# Mutating a minibinder against a Bacillota 2-hydroxy-3-oxopropionate reductase

The target, possibly a single domain of the enzyme: MAEKTIGFIGTGVMGKGMIRNLMKAGFALHVYNRTKSKADDLIAEGAVWKASPAEAAEGADVVITMVGYPKDVASVYFDNGIIAHAKAGAYLIDMTTSSPQLAEKICRAAASKGLHALDAPVSGGDVGAKNGDAVHHGRR

The starting 65-residue binder: PGASGWTLEQRAEITPIYLKAGLPHALNKDSPFFKDLSKEERKEVKEMLKKRDKKYFPPFFFDDF

Structure prediction before any mutation:
Amino acid sequence: MAEKTIGFIGTGVMGKGMIRNLMKAGFALHVYNRTKSKADDLIAEGAVWKASPAEAAEGADVVITMVGYPKDVASVYFDNGIIAHAKAGAYLIDMTTSSPQLAEKICRAAASKGLHALDAPVSGGDVGAKNGDAVHHGRR
Amino acid sequence: PGASGWTLEQRAEITPIYLKAGLPHALNKDSPFFKDLSKEERKEVKEMLKKRDKKYFPPFFFDDF
């Protein structure tokens, strides 16, 4: 099975852990963050910097978003962003806490372009992943 | 909605990515990936995952699937 390219938008604390795990698993990571310096460690570790959500999406088989607020999610998907630029058949996964209405809008727009969006709003089910290594922490 | 418009093949495509990102609960039958599937549909997805890459999905990994 060929190695997939993942476009990952959002390199905050939670996003970094996931990106590192995915690179360790052998995926190619194209990354974008509003504040580039928050991606510098990842770039030094082998992630490929992209200057916009659109550019991060263009070469990706899977696009993952982990950004701060619902308005930021809407912007990266619809503002000359992921929906307009993702390659045909790409999977779109938003892991940010966002509204059900926004998630549904993303899914409808993705479907109209032959993209496959996951409509799974985070309800706290990622508590173990927030620190990027919670399974191995032994946390309570 | 969750993954409710996705084929079984599409769910099998994305599940390894969640696992490898450090989110093993994606293989939970109650997760957004699987909560709308029947037991027979989950069995089918399990077989697809095993066929794709056995070294990432040992049989015991699906005990709660």

The site spans a target helix carrying Met18, Asn21, Leu22 and Ala25, strands carrying Tyr91, Ile93 and Leu118, and nearby loops. The binder covers it with its first helix and the loops on either side. Everything said here about structures and binding comes from computational prediction, not measurement. Each variant is compared with the baseline, meaning the best design up to that point.

## Helix 1 at the target's strands

The first variant is p.Ile14Met, in helix 1, where the isoleucine rests on target Tyr91. Its ranking is essentially unchanged, so it is not kept. Methionine also reaches target Val62 and Ile93, the pose shifts, and binder Pro1 meets target Glu104. A longer, flexible side chain seems to fit this greasy patch without offering an advantage on its own.

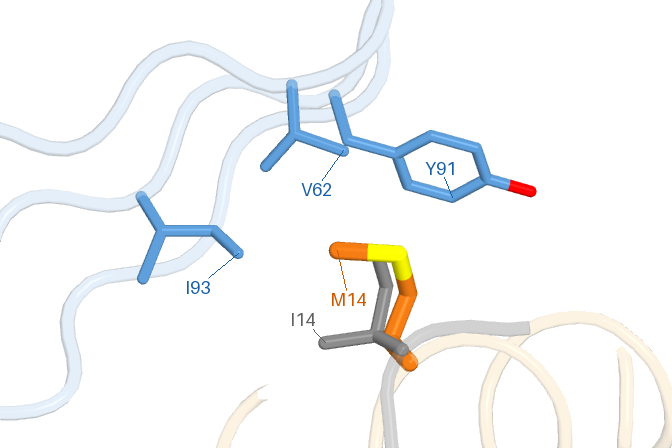
The p.Ile14Met mutation beside target Val62, Tyr91 and Ile93, with the old side chain in gray, the new one in orange and target residues in blue. Here and below, any dashes link polar atoms that lie close in one sampled model; the text counts only contacts that most of the models share.

Next door, p.Glu13Arg replaces a glutamate that lies against target Lys4 and forms a salt bridge with it. The charge reversal is expected to hurt. Arginine pairs with target Glu3 instead and leans on Tyr91, while the binder moves toward the target's N-terminus and its Pro32 leaves target Ala120. A positive charge near Lys4 may favor this displaced arrangement.

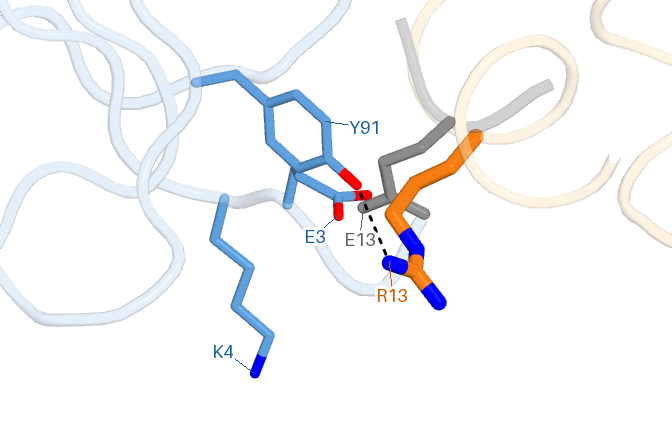
The p.Glu13Arg mutation with target Glu3, Lys4 and Tyr91.

## Helix 1 and the target's Met18 helix

In p.Ile17Glu/p.Ala21His, the original Ile17 touches target Phe27, while Ala21 nestles against target Met18 and Leu22 and hydrogen-bonds through its backbone to Asn21. The variant ranks far lower. The model cannot place it reliably. A charge against an aromatic ring and a bulky side chain in a snug spot are both plausible causes.

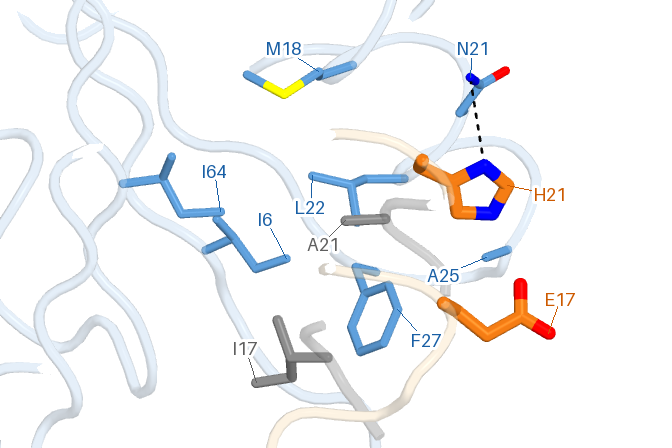
The p.Ile17Glu/p.Ala21His pair amid target Met18, Asn21, Leu22, Ala25 and Phe27.

The variant p.Ala21Lys/p.His25Phe changes the same alanine along with a loop histidine that only grazes target Asp126. It is much less likely to bind, by the model. No dependable pose emerges. Lysine would bring length and charge to a close hydrophobic contact, though the phenylalanine could contribute too.

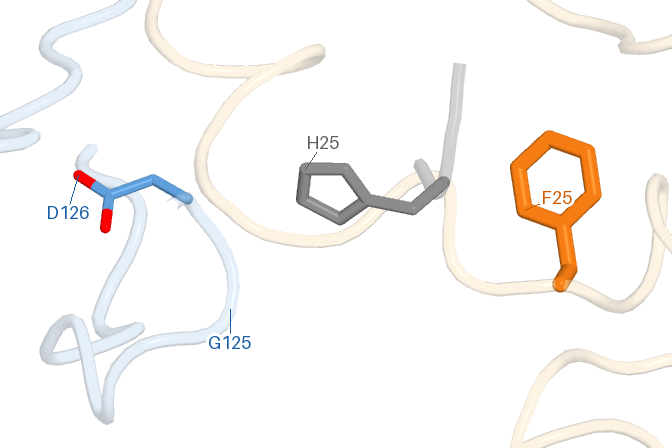
The p.His25Phe mutation near target Gly125 and Asp126, with the variant laid onto the earlier design's pose.

With p.Pro1His/p.Glu13Tyr/p.Ala21Tyr, the residues replaced are Pro1 on target Asp119, Glu13 on target Lys4, and Ala21 against the target helix. The combination is computed to be strongly unfavorable. Its placement is uncertain, so there are no new contacts to interpret. Crowding at binder position 21 is a reasonable suspicion, but is not tested separately.

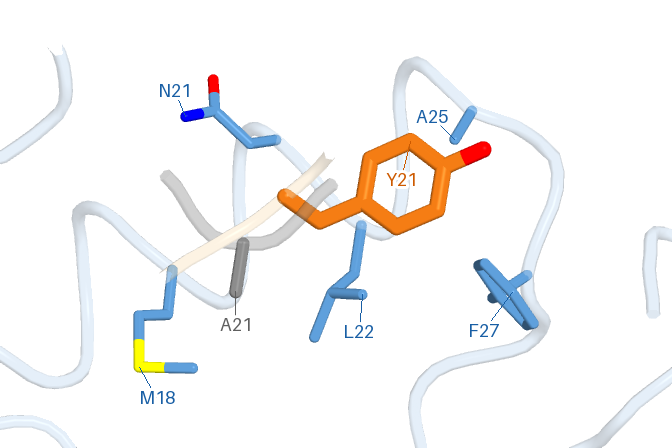
The p.Ala21Tyr mutation with target Met18, Asn21, Leu22, Ala25 and Phe27.

The mutation p.Thr15Ala alters a helix 1 residue that has no stable contact with the target. It is expected to help and becomes the baseline. Ala15 makes no lasting contact either, but binder Tyr18 gains a hydrogen bond to the backbone of target Ala120. Alanine suits helices better than threonine, so it may steady the segment that presents Tyr18.

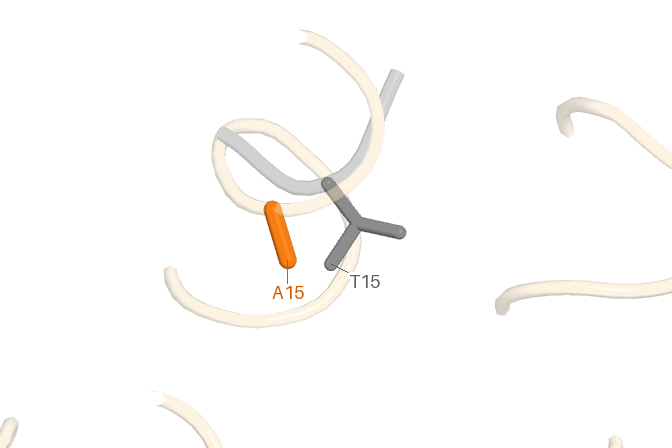
The p.Thr15Ala mutation, with no target residue near enough to draw.

Then comes p.Ala3Leu/p.Gln10Ile/p.Ala21Phe. Binder Ala3 brushes target Leu118, Gln10 lies on target Tyr91 and hydrogen-bonds to it, and Ala21 still faces Met18 and Leu22 of the target. This variant ranks far below the baseline. Again the model finds no trustworthy pose. Isoleucine cannot make glutamine's side-chain hydrogen bond, and phenylalanine may be too large for the alanine's space.

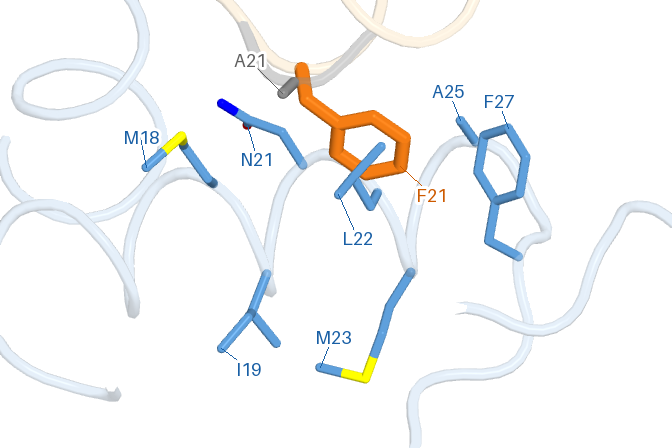
The p.Ala21Phe mutation among target Met18, Asn21, Leu22 and Phe27, with the variant laid onto the earlier design's pose.

The single mutation p.Ala21Ser adds just a hydroxyl to the side chain facing target Met18 and Leu22. The computed effect is neutral, and alanine stays. Serine preserves that packing and the backbone hydrogen bond to target Asn21. Together with the bulkier substitutions, this suggests that size matters more here than a little polarity, although each of those came with other mutations.

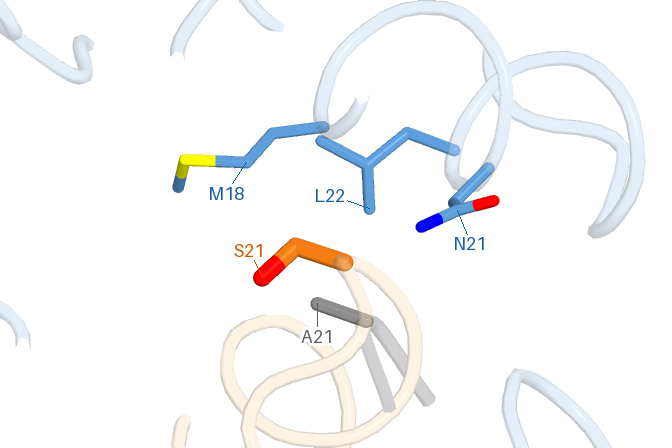
The p.Ala21Ser mutation with target Met18, Asn21 and Leu22.

## Helix 1 around Tyr91 and Ile93 of the target

In p.Ile14Met/p.Pro16Asp/p.Asp63Ser, Ile14 sits on target Tyr91, while Pro16 in helix 1 and Asp63 in the tail have no steady partner on the target. The variant is more likely to bind, by the model, and all three mutations carry forward.

Met14 again spans target Val62, Tyr91 and Ile93, and Asp16 and Ser63 remain outside the interface. Binder Tyr18 picks up target Val122, and binder Ala26 picks up target Asp126. Removing a proline may make the helix more regular, but no one mutation can be credited, and methionine alone was neutral on the starting design.

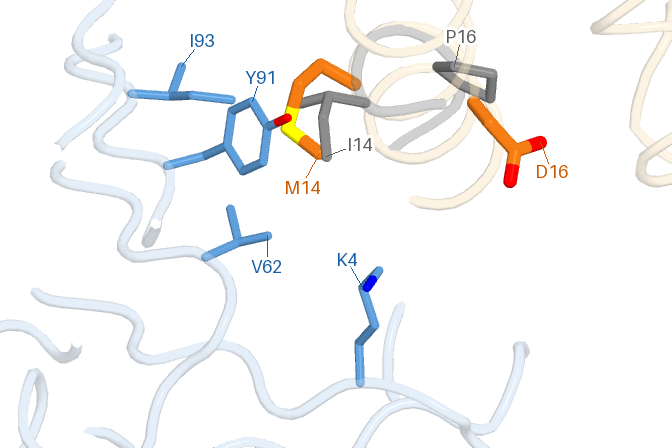
The p.Ile14Met and p.Pro16Asp mutations with target Lys4, Val62, Tyr91 and Ile93.

The variant p.Gln10Asn/p.Glu13Tyr/p.Tyr18Trp alters Gln10 on target Tyr91, Glu13 on target Lys4, and Tyr18, which touches target Ile93, Met95, Ala120 and Val122 and hydrogen-bonds to the Ala120 backbone. The set is computed to be unfavorable.

Asn10 retains the glutamine's interactions, and Tyr13 trades the salt bridge for packing on target Val62 and Tyr91. Trp18 lies against target Ile64, Ile93 and Met95 without the hydrogen bond. Binder Trp6 gains target Ile93, but binder Ile17 and Leu23 lose some packing. The larger ring, lacking tyrosine's hydroxyl, may anchor the target loop less well, though the other mutations could share the blame.

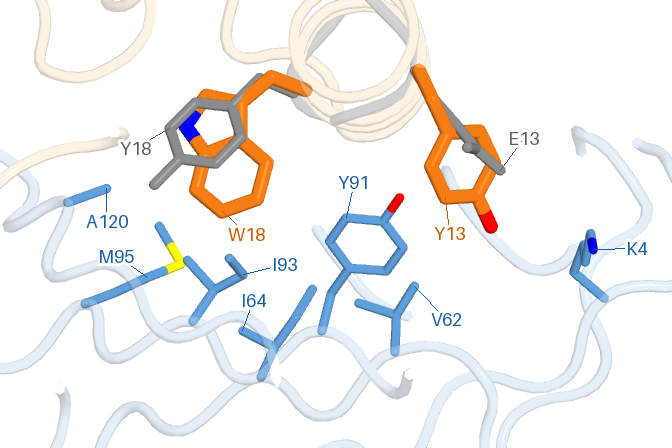
The p.Tyr18Trp and p.Glu13Tyr mutations with target Lys4, Val62, Ile64, Tyr91, Ile93, Met95 and Ala120.

## Helix 2 and the loop facing target Val122

In helix 2, p.Glu41Gln removes a charge from a residue with no consistent target contact. The ranking holds level, and the baseline stays. Glutamine also sits outside the interface, which probably explains the indifference.

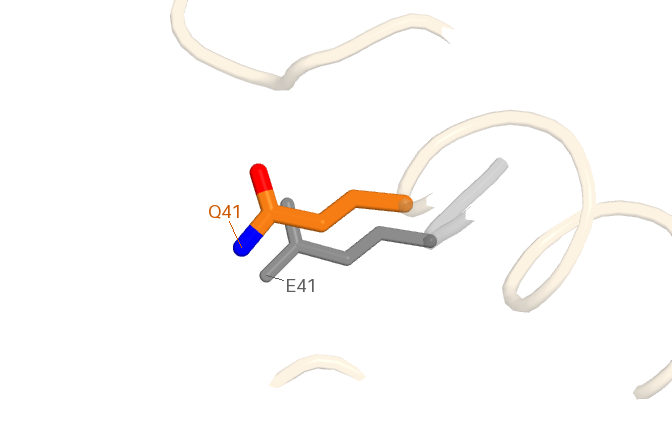
The p.Glu41Gln mutation, with no target residue in drawing range.

Just past helix 1, p.Leu23Pro replaces a leucine lying among target Met18, Met95, Val122 and Val127. It is expected neither to help nor to hurt, and is not adopted here. Proline keeps only Val122. Binder Tyr18 gains a hydrogen bond to the backbone of target Pro121 but leaves Ile93 and Val122, and binder Ile17 leaves target Val62. The new bond and a stiffer loop may offset the lost packing.

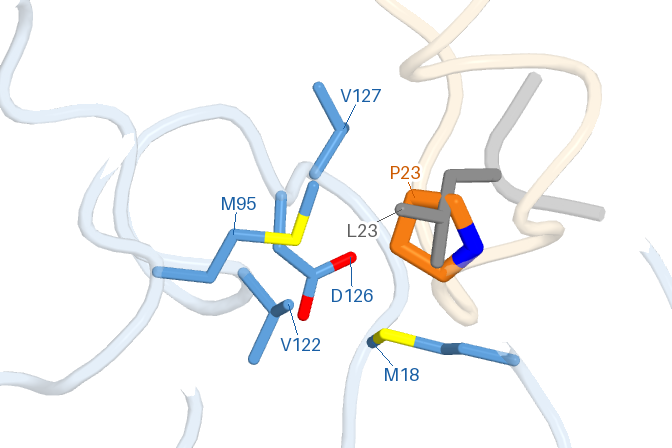
The p.Leu23Pro mutation with target Met18, Met95, Val122, Asp126 and Val127.

The pair p.Glu13Asn/p.Leu23Ile changes that same leucine and the glutamate bridged to target Lys4. By the model it is about as likely to bind as the baseline, which remains in place. Asn13 merely skims target Glu3, Ile23 holds target Met18, Met95 and Val122, and binder Ala26 loses target Asp126. The salt bridge thus appears dispensable, at least in this combination.

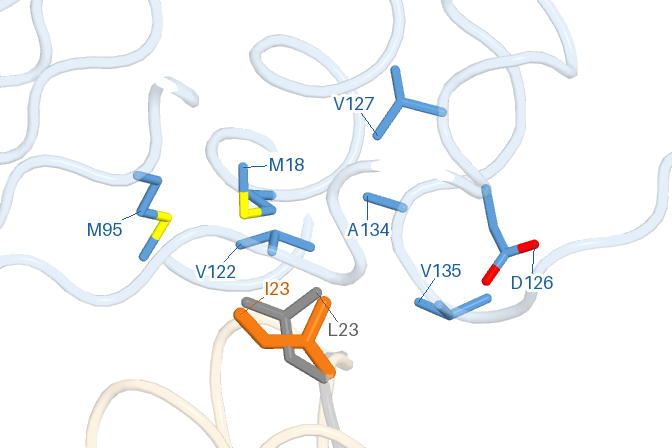
The p.Leu23Ile mutation with target Met18, Met95, Val122 and Val127.

In p.Leu23Pro/p.Phe61Lys, the leucine in that hydrophobic cluster changes together with a tail phenylalanine that has no stable target contact. This variant ranks higher and becomes the baseline.

Pro23 only lightly touches target Met18 and Val122, and Lys61 finds no steady partner. Binder Tyr18 and Ile17 rearrange as they do with proline alone, including the bond to target Pro121, and binder His25 now settles on target Val122. Since proline alone is neutral, Lys61 appears to make the difference in this background. Its effect is presumably indirect, perhaps through a tail that is less hydrophobic.

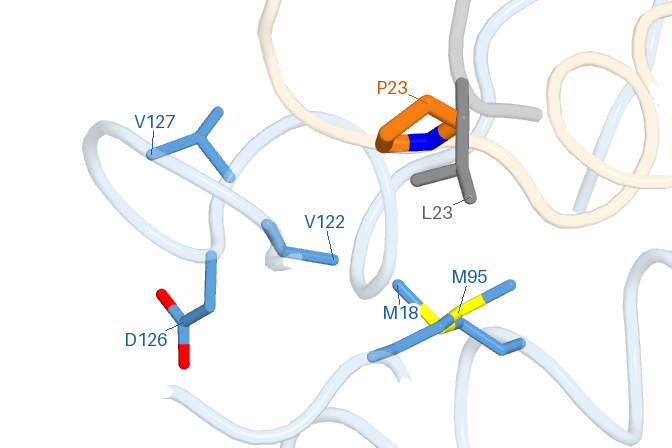
The p.Leu23Pro mutation beside target Met18, Met95, Val122, Asp126 and Val127.

Back in helix 2, p.Glu47Lys reverses the charge of a residue that does not engage the target. The computed outcome is unchanged, so glutamate stays. Lysine forms no regular contact either, suggesting that charge here matters little.

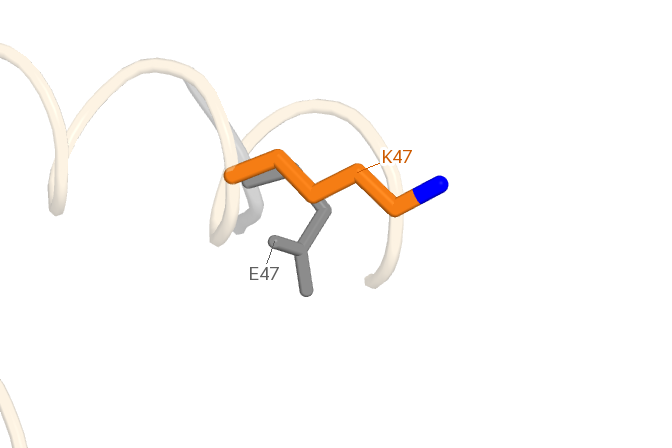
The p.Glu47Lys mutation, with no target residue close enough to show.

The variant p.His25Ile/p.Met48Lys replaces His25, which rests on target Val122 and Ser123 and hydrogen-bonds to the Ser123 backbone, and Met48, a helix 2 residue outside the interface. It is expected to hurt and is dropped. Ile25 keeps Val122 but loses Ser123, while binder Pro23 gains packing on Val122 and Lys48 stays out of contact. Isoleucine's side chain cannot hydrogen-bond, which is a likely cost, though losing Met48 could also disturb the binder's fold.

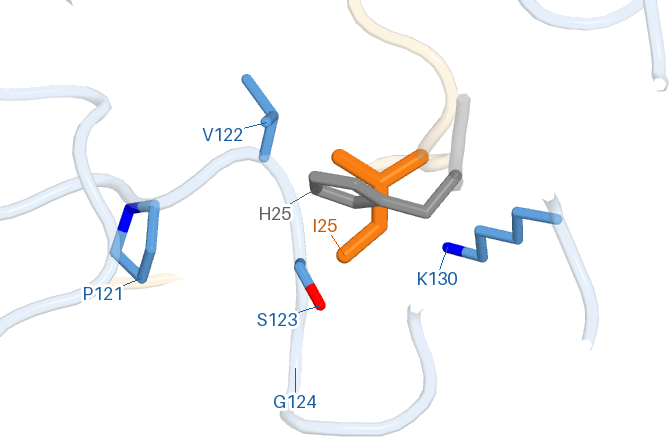
The p.His25Ile mutation with target Pro121, Val122, Ser123, Gly124 and Lys130.

## The binder's terminal loops

The mutation p.Phe62Tyr adds a hydroxyl to a tail residue with no steady target contact. The result is less likely to bind, by the model, and is set aside. Tyr62 does not engage the target either, yet binder Tyr18 loses its bond to target Ala120 and binder His25 loses its packing on target Val122. The local contacts do not explain these effects.

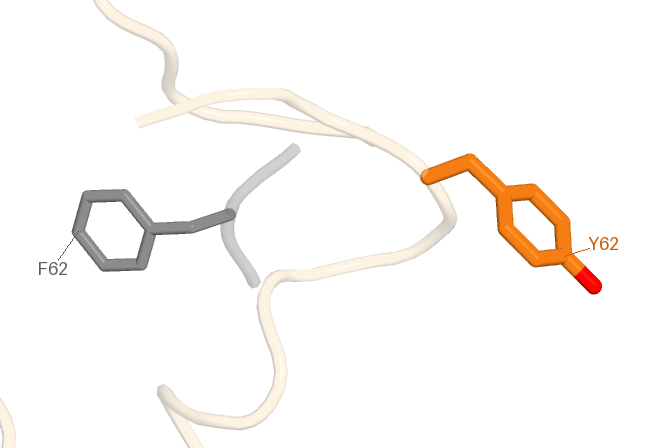
The p.Phe62Tyr mutation, with the old binder laid onto the new pose and no target residue near enough to draw.

Nearby, p.Pro59Tyr replaces a proline that likewise has no lasting hold on the target. It is computed to be unfavorable, so proline stays. The tyrosine gains no stable contact, the pose shifts, and binder His25 again comes off target Val122. Proline's rigidity may help shape the tail.

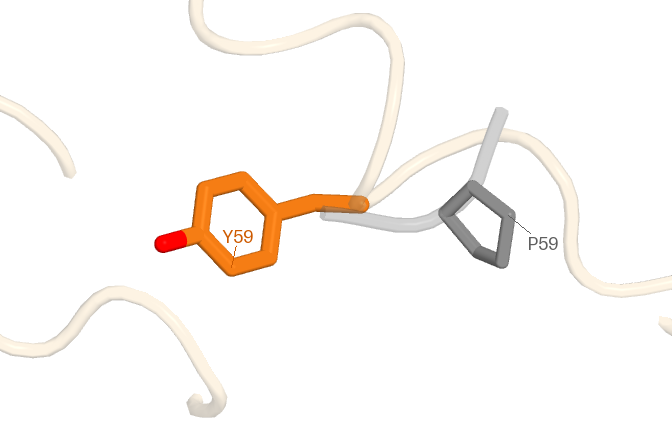
The p.Pro59Tyr mutation, with no target residue close enough to appear.

In p.Gly2Leu/p.Lys55Ile/p.Tyr56Arg, Gly2 brushes target Ala117 and Leu118, while Lys55 and Tyr56 have no consistent target partners. The variant ranks far lower and is not kept. Leu2 only grazes Leu118, Ile55 and Arg56 remain unengaged, and binder His25 loses its packing on target Val122. These small contact changes hardly account for so large a drop, and an altered binder conformation is one possibility.

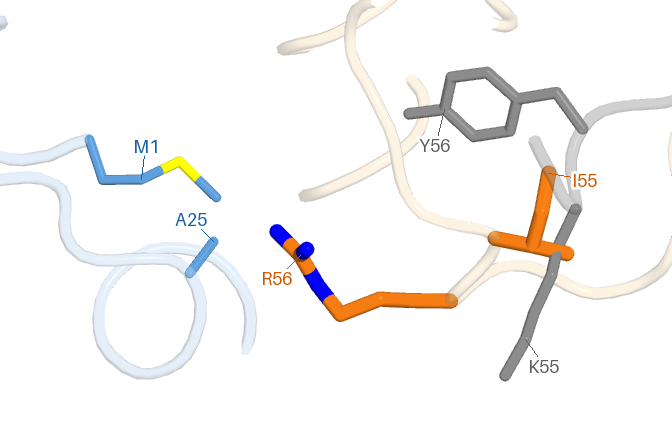
The p.Lys55Ile and p.Tyr56Arg mutations with target Met1 and Ala25, the old binder laid onto the new pose.

## What this target wants from a binder

The best design overall: PGASGWTLEQRAEMADIYLKAGPPHALNKDSPFFKDLSKEERKEVKEMLKKRDKKYFPPFKFSDF

It carries p.Ile14Met/p.Thr15Ala/p.Pro16Asp/p.Leu23Pro/p.Phe61Lys/p.Asp63Ser and ranks far higher than the starting design, with a confidently predicted interface.

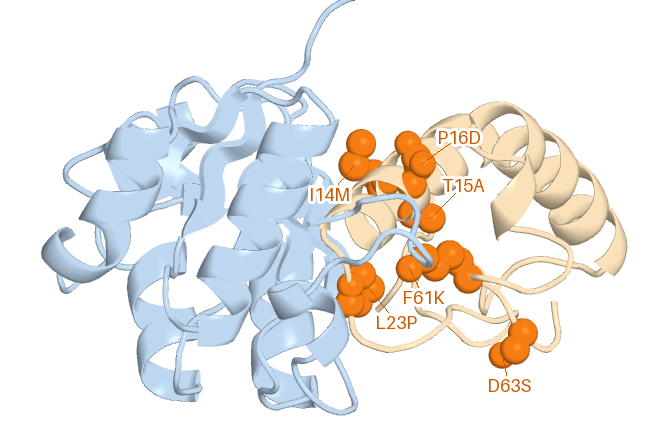
The whole final complex, with the target in pale blue, the binder in pale orange and side chains that differ from the start as orange spheres.

The predictions favor a helix that lays hydrophobic side chains across the target's strands: methionine or isoleucine at binder position 14 near target Tyr91, and Ile17 on target Phe27. Binder Gln10 adds an amide hydrogen bond to Tyr91. Binder Trp6, Pro32 and Phe33 cover target Leu118, although none of them is varied here. Position 21 appears to need a small residue, alanine or serine, against target Met18 and Leu22.

At the target loop from Ala120 to Ser123, the model favors side chains that both pack and hydrogen-bond to backbone, as binder Tyr18 and His25 do. Binder position 23 accepts leucine, isoleucine or proline. Position 13 can apparently do without its salt bridge, but arginine there is predicted to hurt.

Away from the interface, the predictions favor Ala15 and, alongside Pro23, Lys61, and they tolerate the charge changes tried at binder positions 41 and 47. They argue against bulk at position 21, against giving up the hydrogen bonds at 18 and 25, and against tyrosine in place of Pro59 or Phe62.